Mutating a minibinder against a Lysobacter ruishenii acetyltransferase

The target, a GNAT family protein, has the sequence: MVDACRPPATQRPGAGVDVTLRRATAADADAISGLVRGLLHHIVADPDAPAVVAFVEALGPAATRDRIGLPRFSYVVAVRGSDLLGVAALRDRSHLYHWFVRESAHQQGIGRLLWQWIQAEADGPRITVNATLSAVPVYRRLGFEATAEVQSVDGLQFLPMAFDPDVVG

The starting binder, of 84 residues, is: QSISSWSSYEIATAASILLAFLNSLKISSERKKKLSERLESIIEKNMDEDDFNHFEIDEDYSEELEEAILEELEKFADKLEEAQ

A model of the two together, with the target as the first chain:
């Protein structure tokens, strides 16, 4: 991938320009939470319902701040100026926990930058994910391979997958 | 509410988050299985193969709260289906 510094005729001339990848800090928790939680806010009918409180707390700024501070979580953000473009997180430096690029930043290489960071941060032979069945094609395109058959737990199906950074390169 | 103006990516992302919540529940039921299929269908219809979305939720809930969560997830799924 390093050789790609050559073509000035890439599809998006602004891709990666002024984008910074850096570890998240507690100060990023509100922005990260807002990026993910903001969509659910618009479909909530009763914000005080216990189930809605549980959703908001699981994705809220406090929970996000706590995860950023836990040694088992590694969070990175992609920013342009003050604008948060995306977030990625590993659990135990081996399991993909979050990976999200805001829609306005698509087709600008942000997801690929976050993916490169994920690969560099991982500690071990593989990066794992429990893929929802609808997401399996996306992970296969990234070089993930199934590590077991489809699991069926409580009526839910997912495919355990792994990516070996030493093989794909 | 203006979720009728959401892009396909926003609909798919919301459904992915709801599916992460559903996957965190330990209750076992036909309702849960049917809801999972609905959310996967929403994602499949709205997700572009170039989109990057992954969410996990690692929380424990009481059985009573899990039932309330399942009920609320069904309501959210209804709204997403109406928006697509």
């Amino acid at each position: 991938m390093v050789d790609a510094c050559r073509p000035p005729a890439t599809q998006r001339p602004g891709a990666g320009v002024d984008v910074t990848l850096r570890r998240a800090t507690a100060a990023d928790a509100d922005a990260i939470s807002g990026l993910v939680r903001g969509l659910l806010h618009h479909i909530v009918a009763d914000p005080d319902a216990p189930a809605v409180v549980a959703f908001v707390e699981a994705l809220g700024p406090a929970a996000t701040r706590d995860r950023i501070g836990l040694p088992r979580f590694s969070y990175v953000v992609a920013v342009r100026g003050s604008d948060l473009l995306g977030v990625a997180a590993l659990r135990d430096r081996s399991h993909l926990y979050h990976w999200f690029v805001r829609e306005s930043a698509h087709q600008q290489g942000i997801g690929r930058l976050l993916w490169q960071w994920i690969q560099a941060e991982a500690d071990g032979p593989r990066i794992t994910v429990n893929a929802t069945l609808s997401a399996v094609p996306v992970y296969r395109r990234l070089g993930f391979e199934a590590t077991a058959e489809v699991q069926s737990v409580d009526g839910l199906q997912f495919l355990p997958m792994a990516f070996d950074p030493d093989v794909v390169g | 509410q203006s979720i009728s103006s959401w892009s396909s990516y926003e609909i798919a992302t919301a459904a992915s988050i709801l599916l992460a919540f559903l996957n965190s529940l330990k209750i076992s039921s036909e309702r849960k299985k049917k809801l999972s299929e609905r959310l996967e269908s929403i994602i499949e219809k709205n997700m572009d193969e170039d989109d990057f979305n992954h969410f996990e939720i690692d929380e424990d809930y009481s059985e009573e709260l899990e039932e309330a969560i399942l009920e609320e997830l069904e309501k959210f799924a209804d709204k997403l289906e109406e928006a697509q």

The site spans a largely hydrophobic helical surface of the target (Leu39, Ile43, Phe55), a strand around Tyr97, and a flank bearing Ser134, Arg141 and Leu156. The binder meets it with three helices and a short strand. Every complex described here is a computed model, and every binding outcome is a prediction rather than a measurement. Each mutant is compared with the template, the best binder up to that point.

The first mutant is p.Ser36Gln, in the binder's second helix, where serine only grazes target Leu156. Predicted affinity increases, and this becomes the template. Gln36 rests against Leu156 and hydrogen-bonds to the backbone of target Gln157. The longer side chain probably spans a gap that serine leaves open.

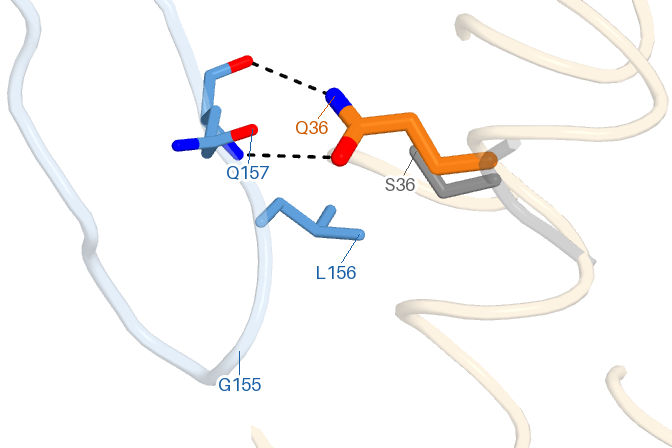
p.Ser36Gln beside target Gly155, Leu156 and Gln157, with the old side chain gray, the new one orange and target residues blue. Each close-up shows one of several predicted models, with close polar atoms joined by dashes; the text counts only contacts that most of the models share.

In p.Phe21Ile/p.Phe76Met, two aromatic rings are replaced. Phe21, in the first helix, touches target Phe55, Ala58 and Leu59; Phe76, in the third, touches target Ile43, Val44 and Phe55. The modelled interaction gets stronger, and both mutations are kept. Ile21 retains only the Phe55 contact, while Met76 keeps its predecessor's partners and adds target Leu40. Aliphatic side chains may fit this surface more easily than rigid rings, though neither mutation is tested alone.

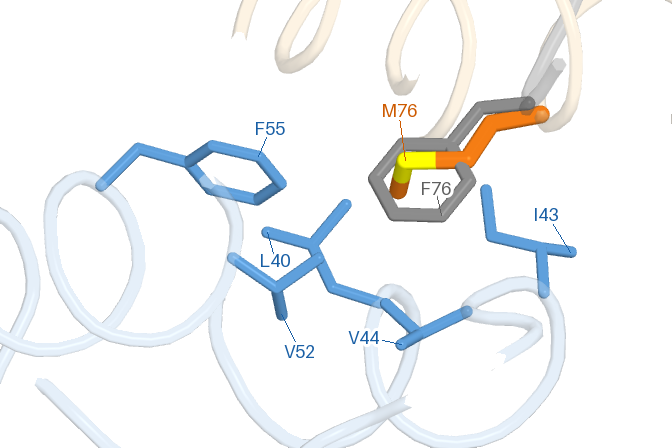
p.Phe76Met with target Leu40, Ile43, Val44, Val52 and Phe55.

Next comes p.Glu40Arg/p.Glu44Ile/p.Ile57Met. Binder Glu40 hydrogen-bonds to the backbone of target Leu133 and Ser134, Glu44 brushes Ser134, and Ile57 lies against target Leu59. By the model, this mutant is less likely to bind. Ile44 and Met57 preserve the old contacts, but Arg40 loses the hydrogen bonds and merely skims target residues 155 to 157. A carboxylate can accept bonds from backbone NH groups and arginine cannot, making position 40 the likeliest cause.

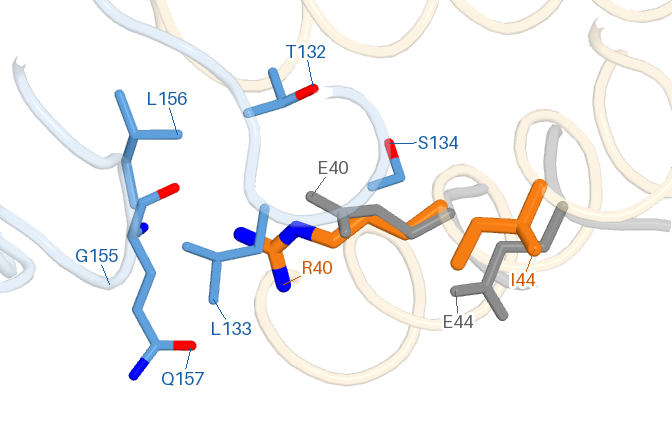
p.Glu40Arg and p.Glu44Ile near target Thr132 to Ser134 and Gly155 to Gln157.

The mutation p.Tyr61Phe removes a hydroxyl from a binder loop residue that touches target Ala54. Predicted affinity is essentially unchanged, so the template stays. Phe61 also reaches target Phe55 and Ala58, but binder Leu65 shifts off target Ala51 and Ala54 onto Pro50, perhaps offsetting the gain.

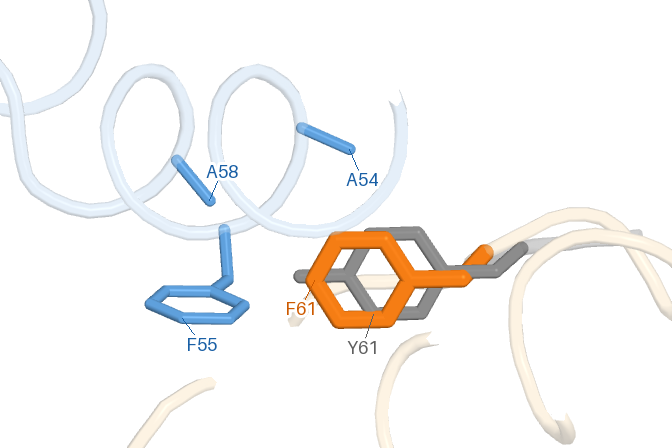
p.Tyr61Phe with target Ala54, Phe55 and Ala58.

In p.Asn23Met/p.Lys33Gln/p.Asp58Ser, the original residues respectively contact target Leu156, graze Gly155 and form a salt bridge with Arg91. The modelled interaction holds about steady, and the mutations are not retained. Met23 adds target Phe158, Gln33 remains peripheral, and Ser58 gives up the salt bridge. Either that bridge contributes little or the added packing compensates.

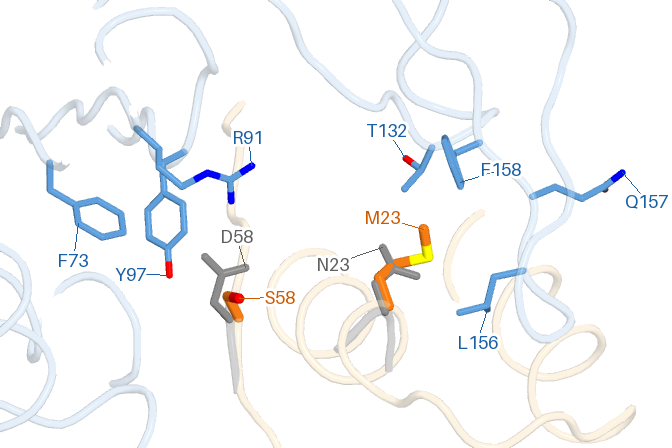
p.Asn23Met and p.Asp58Ser, with target residues including Arg91, Tyr97, Leu156 and Phe158.

The mutant p.Leu22Ile/p.Lys32Phe/p.Glu56Asp alters two helices and the strand. Binder Leu22 and Lys32 both touch target Leu156, and Lys32 bonds to the backbone of target Asp154. Binder Glu56 pairs with target Tyr97 through its backbone, while its side chain engages Arg91 and His95. Predicted affinity decreases. Ile22 has no lasting target contact, Phe32 loses the hydrogen bond, and Asp56 keeps the strand pairing but seems too short for Arg91 and His95. Any of these losses could contribute.

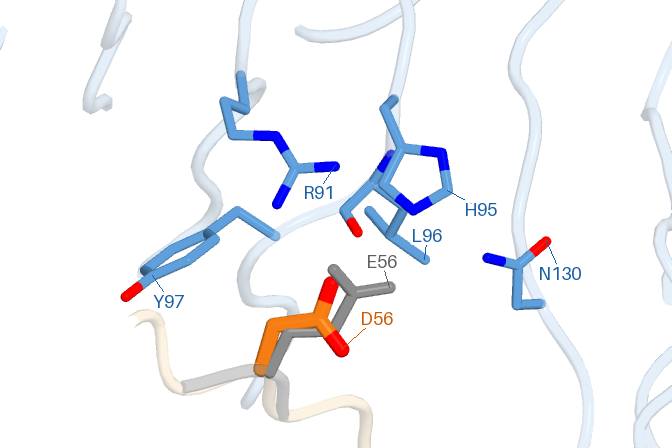
p.Glu56Asp with target Arg91, His95, Leu96, Tyr97 and Asn130.

Glu56 changes again in p.Leu18Lys/p.Glu56Ala/p.Ile69Asn, along with binder Leu18, which touches target Ile43, and Ile69, which touches target Ala51 and Phe55. The model makes this mutant far less likely to bind and cannot place it reliably, so new contacts cannot be read. Putting polar groups at two hydrophobic positions while deleting a salt bridge plausibly undermines several parts of the interface together.

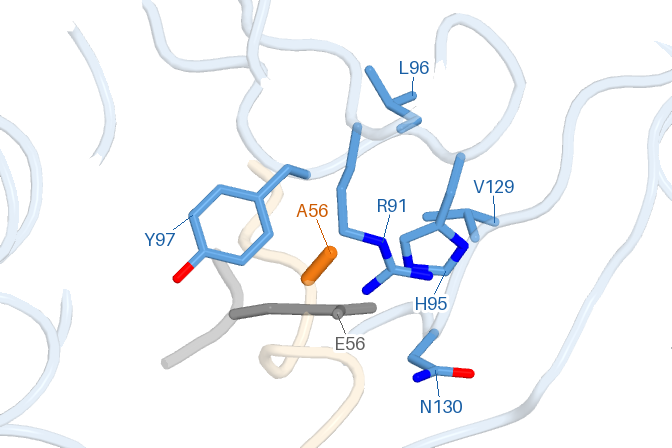
p.Glu56Ala with target Arg91, His95 to Tyr97, Val129 and Asn130.

The single mutation p.His54Asn falls in the binder's strand. Histidine pairs with the backbone of target Trp99 and hydrogen-bonds to Tyr139 and the Leu96 backbone. Predicted affinity hardly moves, and histidine stays. Asn54 packs less but preserves these bonds and adds one to the target Tyr97 backbone, suggesting that hydrogen bonding matters more here than the ring.

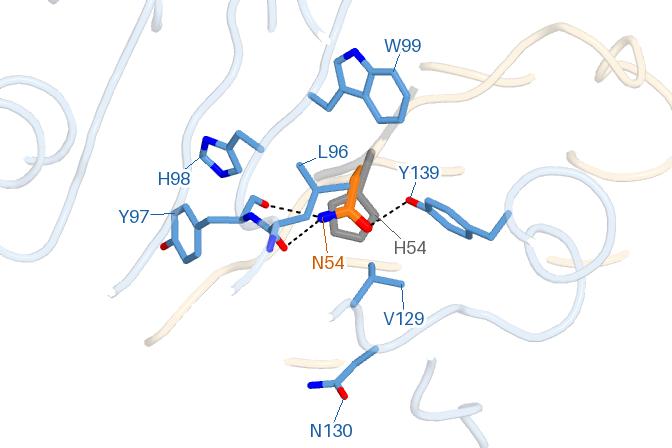
p.His54Asn with target Leu96 to Trp99, Val129, Asn130 and Tyr139.

In p.Thr13Ser/p.Gln36His/p.Tyr61Phe, binder Thr13 starts against target Leu39, Gln36 against Leu156 and the Gln157 backbone, and Tyr61 against Ala54. The modelled interaction strengthens, and all three mutations enter the template. Ser13 touches the target only lightly, His36 trades the hydrogen bond for packing on both Leu156 and Gln157, and Phe61 again adds target Phe55 and Ala58. Because p.Tyr61Phe alone was neutral, the gain probably involves the other mutations or the combination.

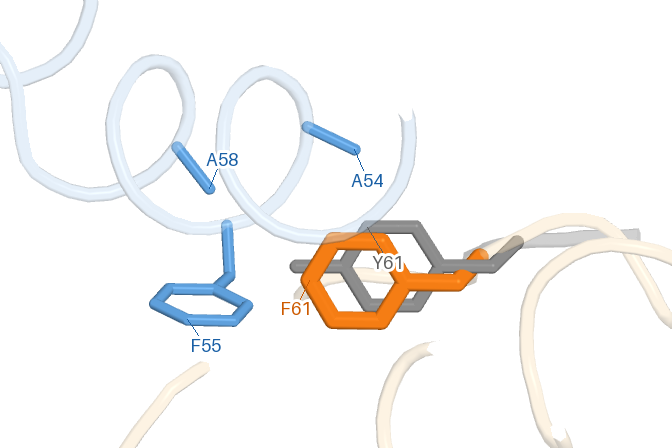
p.Tyr61Phe in the triple mutant, with target Ala54, Phe55 and Ala58.

The pair p.Ile21Trp/p.Lys79Asn replaces an isoleucine now touching target Phe55 and Leu59, and a lysine lying on target Ile43. Predicted affinity falls. Trp21 exchanges Leu59 for target Ala51, and Asn79 bonds to the Ile43 backbone. Nearby, binder Ile57 and Phe61 lose target Leu59 and Ala58, so the bulky indole may be displacing its neighbours.

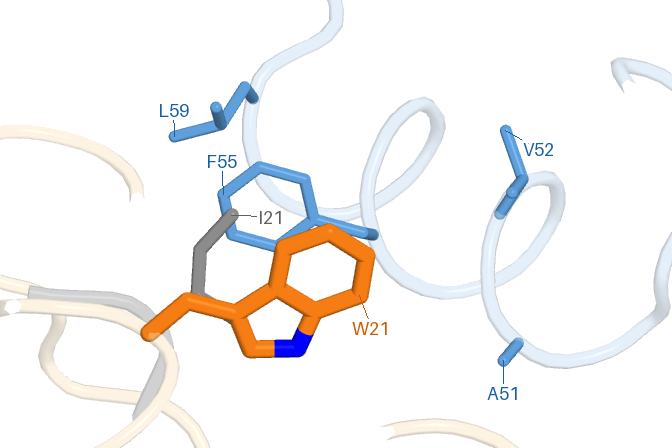
p.Ile21Trp with target Ala51, Val52, Phe55 and Leu59.

With p.Asn23Ile, a first-helix residue resting on target Leu156 becomes hydrophobic. The mutant is about as likely to bind, by the model, and is set aside. Ile23 makes only glancing contact with target Thr132 and Leu156. Together with the methionine tried earlier, this suggests a tolerant position.

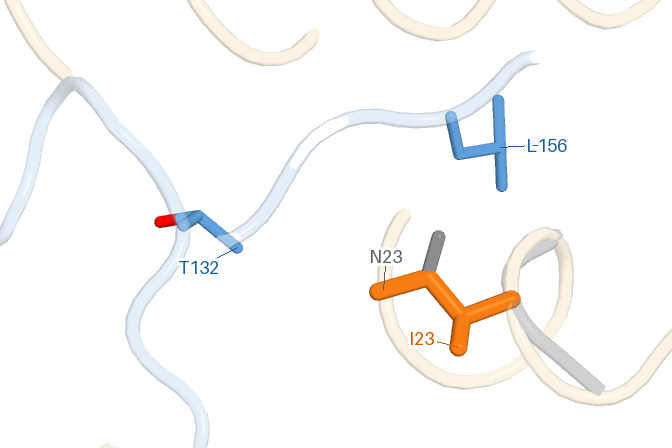
p.Asn23Ile with target Thr132 and Leu156.

In p.Glu44Asp/p.Glu72Gln, binder Glu44 initially brushes target Ser134, and Glu72 touches target Val52. The modelled interaction is much the same, leaving the template as it is. Asp44 stays marginal, Gln72 hydrogen-bonds to target Asp46, and binder Lys75 forms a salt bridge with that aspartate. Such polar contacts may do little more than replace bonds to water.

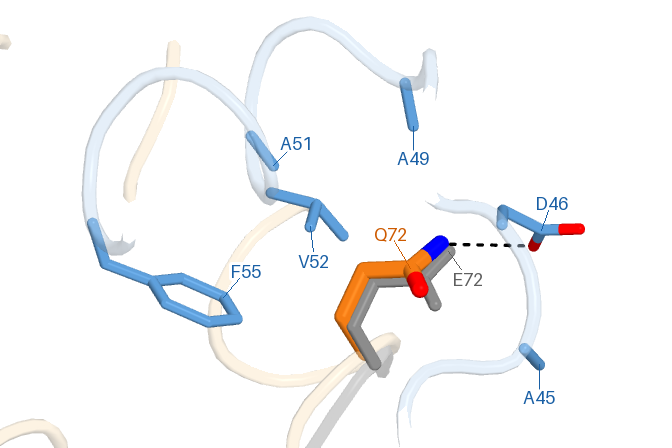
p.Glu72Gln with target residues including Asp46, Val52 and Phe55.

The mutant p.Glu49Tyr/p.His54Asn/p.Met76Phe revisits the strand histidine and the methionine on target Ile43, Val44 and Phe55. It also replaces binder Glu49, a loop residue salt-bridged to target Arg141. Predicted affinity decreases sharply. Tyr49 lies on target Pro137 and Val138 instead, Asn54 loses its contacts with target Leu96, and Phe76 keeps the same partners. Since Asn54 was tolerated earlier, the lost salt bridge is a leading suspect, although the restored ring may also be costly.

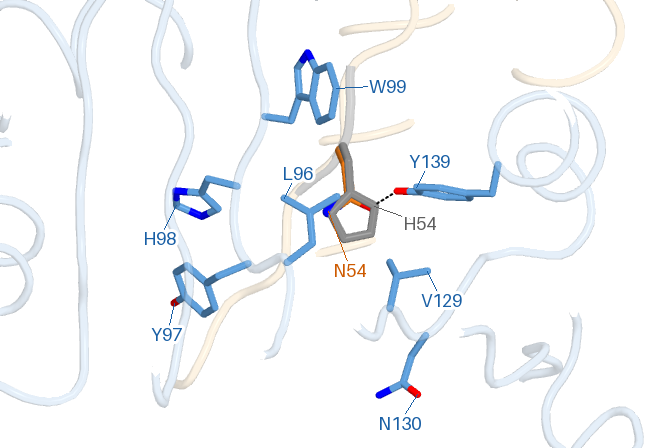
p.His54Asn in the triple mutant, with target Leu96 to Trp99, Val129, Asn130 and Tyr139.

In p.Ala14Glu/p.Leu19Ile/p.Glu49Leu, the Arg141 partner changes along with binder Ala14, which grazes target Leu39 and Ile43, and Leu19, which touches target Thr132. The modelled interaction gets much weaker. Leu49 also settles on target Pro137 and Val138, Ile19 loosens from Thr132, and Glu14 puts a charge against Leu39. Binder Trp6 and Tyr9 lose contacts too. The recurrence supports a need for an acid at position 49, but the misplaced charge could share the blame.

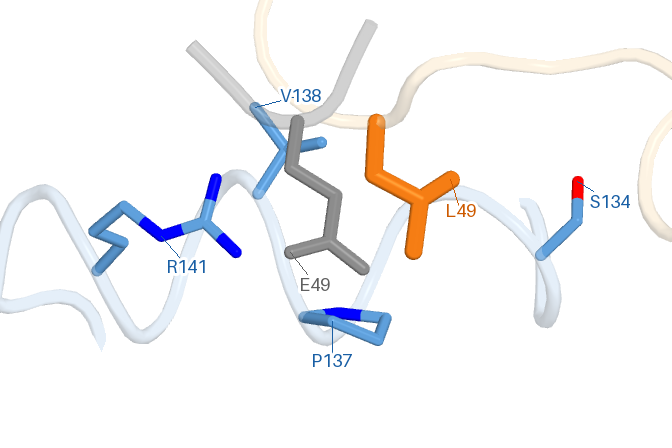
p.Glu49Leu with target Ser134, Pro137, Val138 and Arg141.

The combination p.Glu40Arg/p.Glu59Pro/p.Leu80Ile replaces the glutamate bonded to target Leu133 and Ser134, a loop residue on target Ala58, and a third-helix residue on target Ile43. Binding becomes less likely in the model. Pro59 and Ile80 keep their partners, whereas Arg40 exchanges the original hydrogen bonds for one to target Gln157. Binder Asp50 also loses its salt bridge to target Arg141. As before, glutamate appears better suited to position 40.

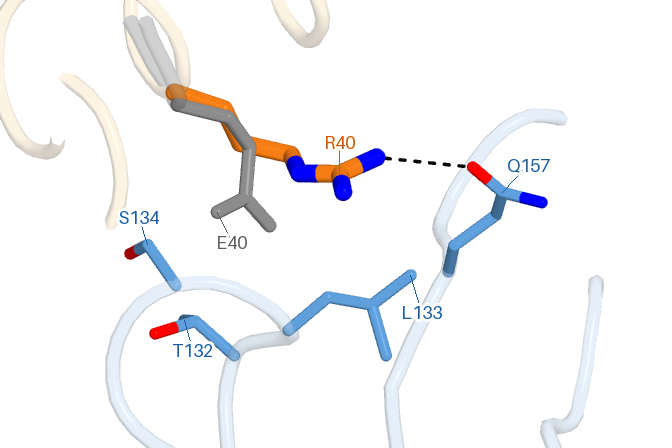
p.Glu40Arg with target Thr132, Leu133, Ser134 and Gln157.

In p.Ile21Arg/p.Phe55Trp, binder Ile21 starts on target Phe55 and Leu59, and the binder's own Phe55, in its strand, on target Val36 and His98. Predicted affinity declines. Arg21 retains only target Phe55, while Trp55 adds target Phe100, and binder Asn53 and Asp58 lose hydrogen bonds along the target strand. A charge on the hydrophobic surface, crowding by tryptophan, or both could be responsible.

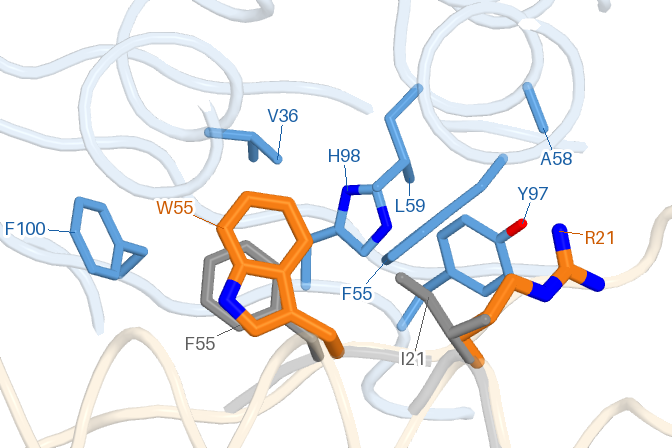
p.Phe55Trp and p.Ile21Arg with target residues including Val36, Phe55, Leu59, His98 and Phe100.

The best binder overall carries p.Thr13Ser/p.Phe21Ile/p.Ser36His/p.Tyr61Phe/p.Phe76Met. It is predicted to bind far better than the starting design, through a confidently modelled interface, and its sequence is: QSISSWSSYEIASAASILLAILNSLKISSERKKKLHERLESIIEKNMDEDDFNHFEIDEDFSEELEEAILEELEKMADKLEEAQ

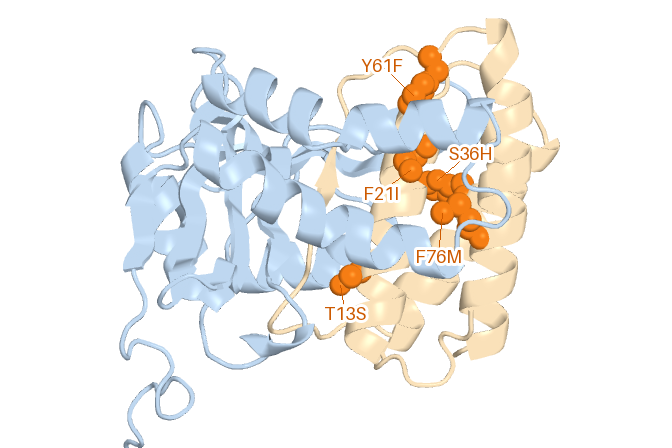
The whole final complex, with the target pale blue, the binder pale orange and side chains that differ from the start as orange spheres.

For this target, the predictions favor hydrophobic cover over Leu39, Ile43, Phe55 and Leu59, supplied by binder Trp6, Ile17, Leu18, Ile21, Ile69 and Met76. Moderate aliphatic side chains appear to suit positions 21 and 76. Beside target Leu156 and Gln157, binder position 36 does better with glutamine or histidine than with serine. The binder's strand pairs with target Tyr97 and Trp99, with a hydrogen-bonding histidine or asparagine at position 54.

The predictions also favor keeping three binder glutamates: Glu40 at the target's Leu133 and Ser134 backbone, Glu49 at Arg141, and Glu56 at Arg91 and His95. Their importance is inferred from combined mutations. The changes to avoid are replacing or shortening these acids, placing charge against the hydrophobic surface, and adding bulk at position 21. Substitutions tried at binder positions 23, 44 and 72 offer no predicted gain, even where they add contacts.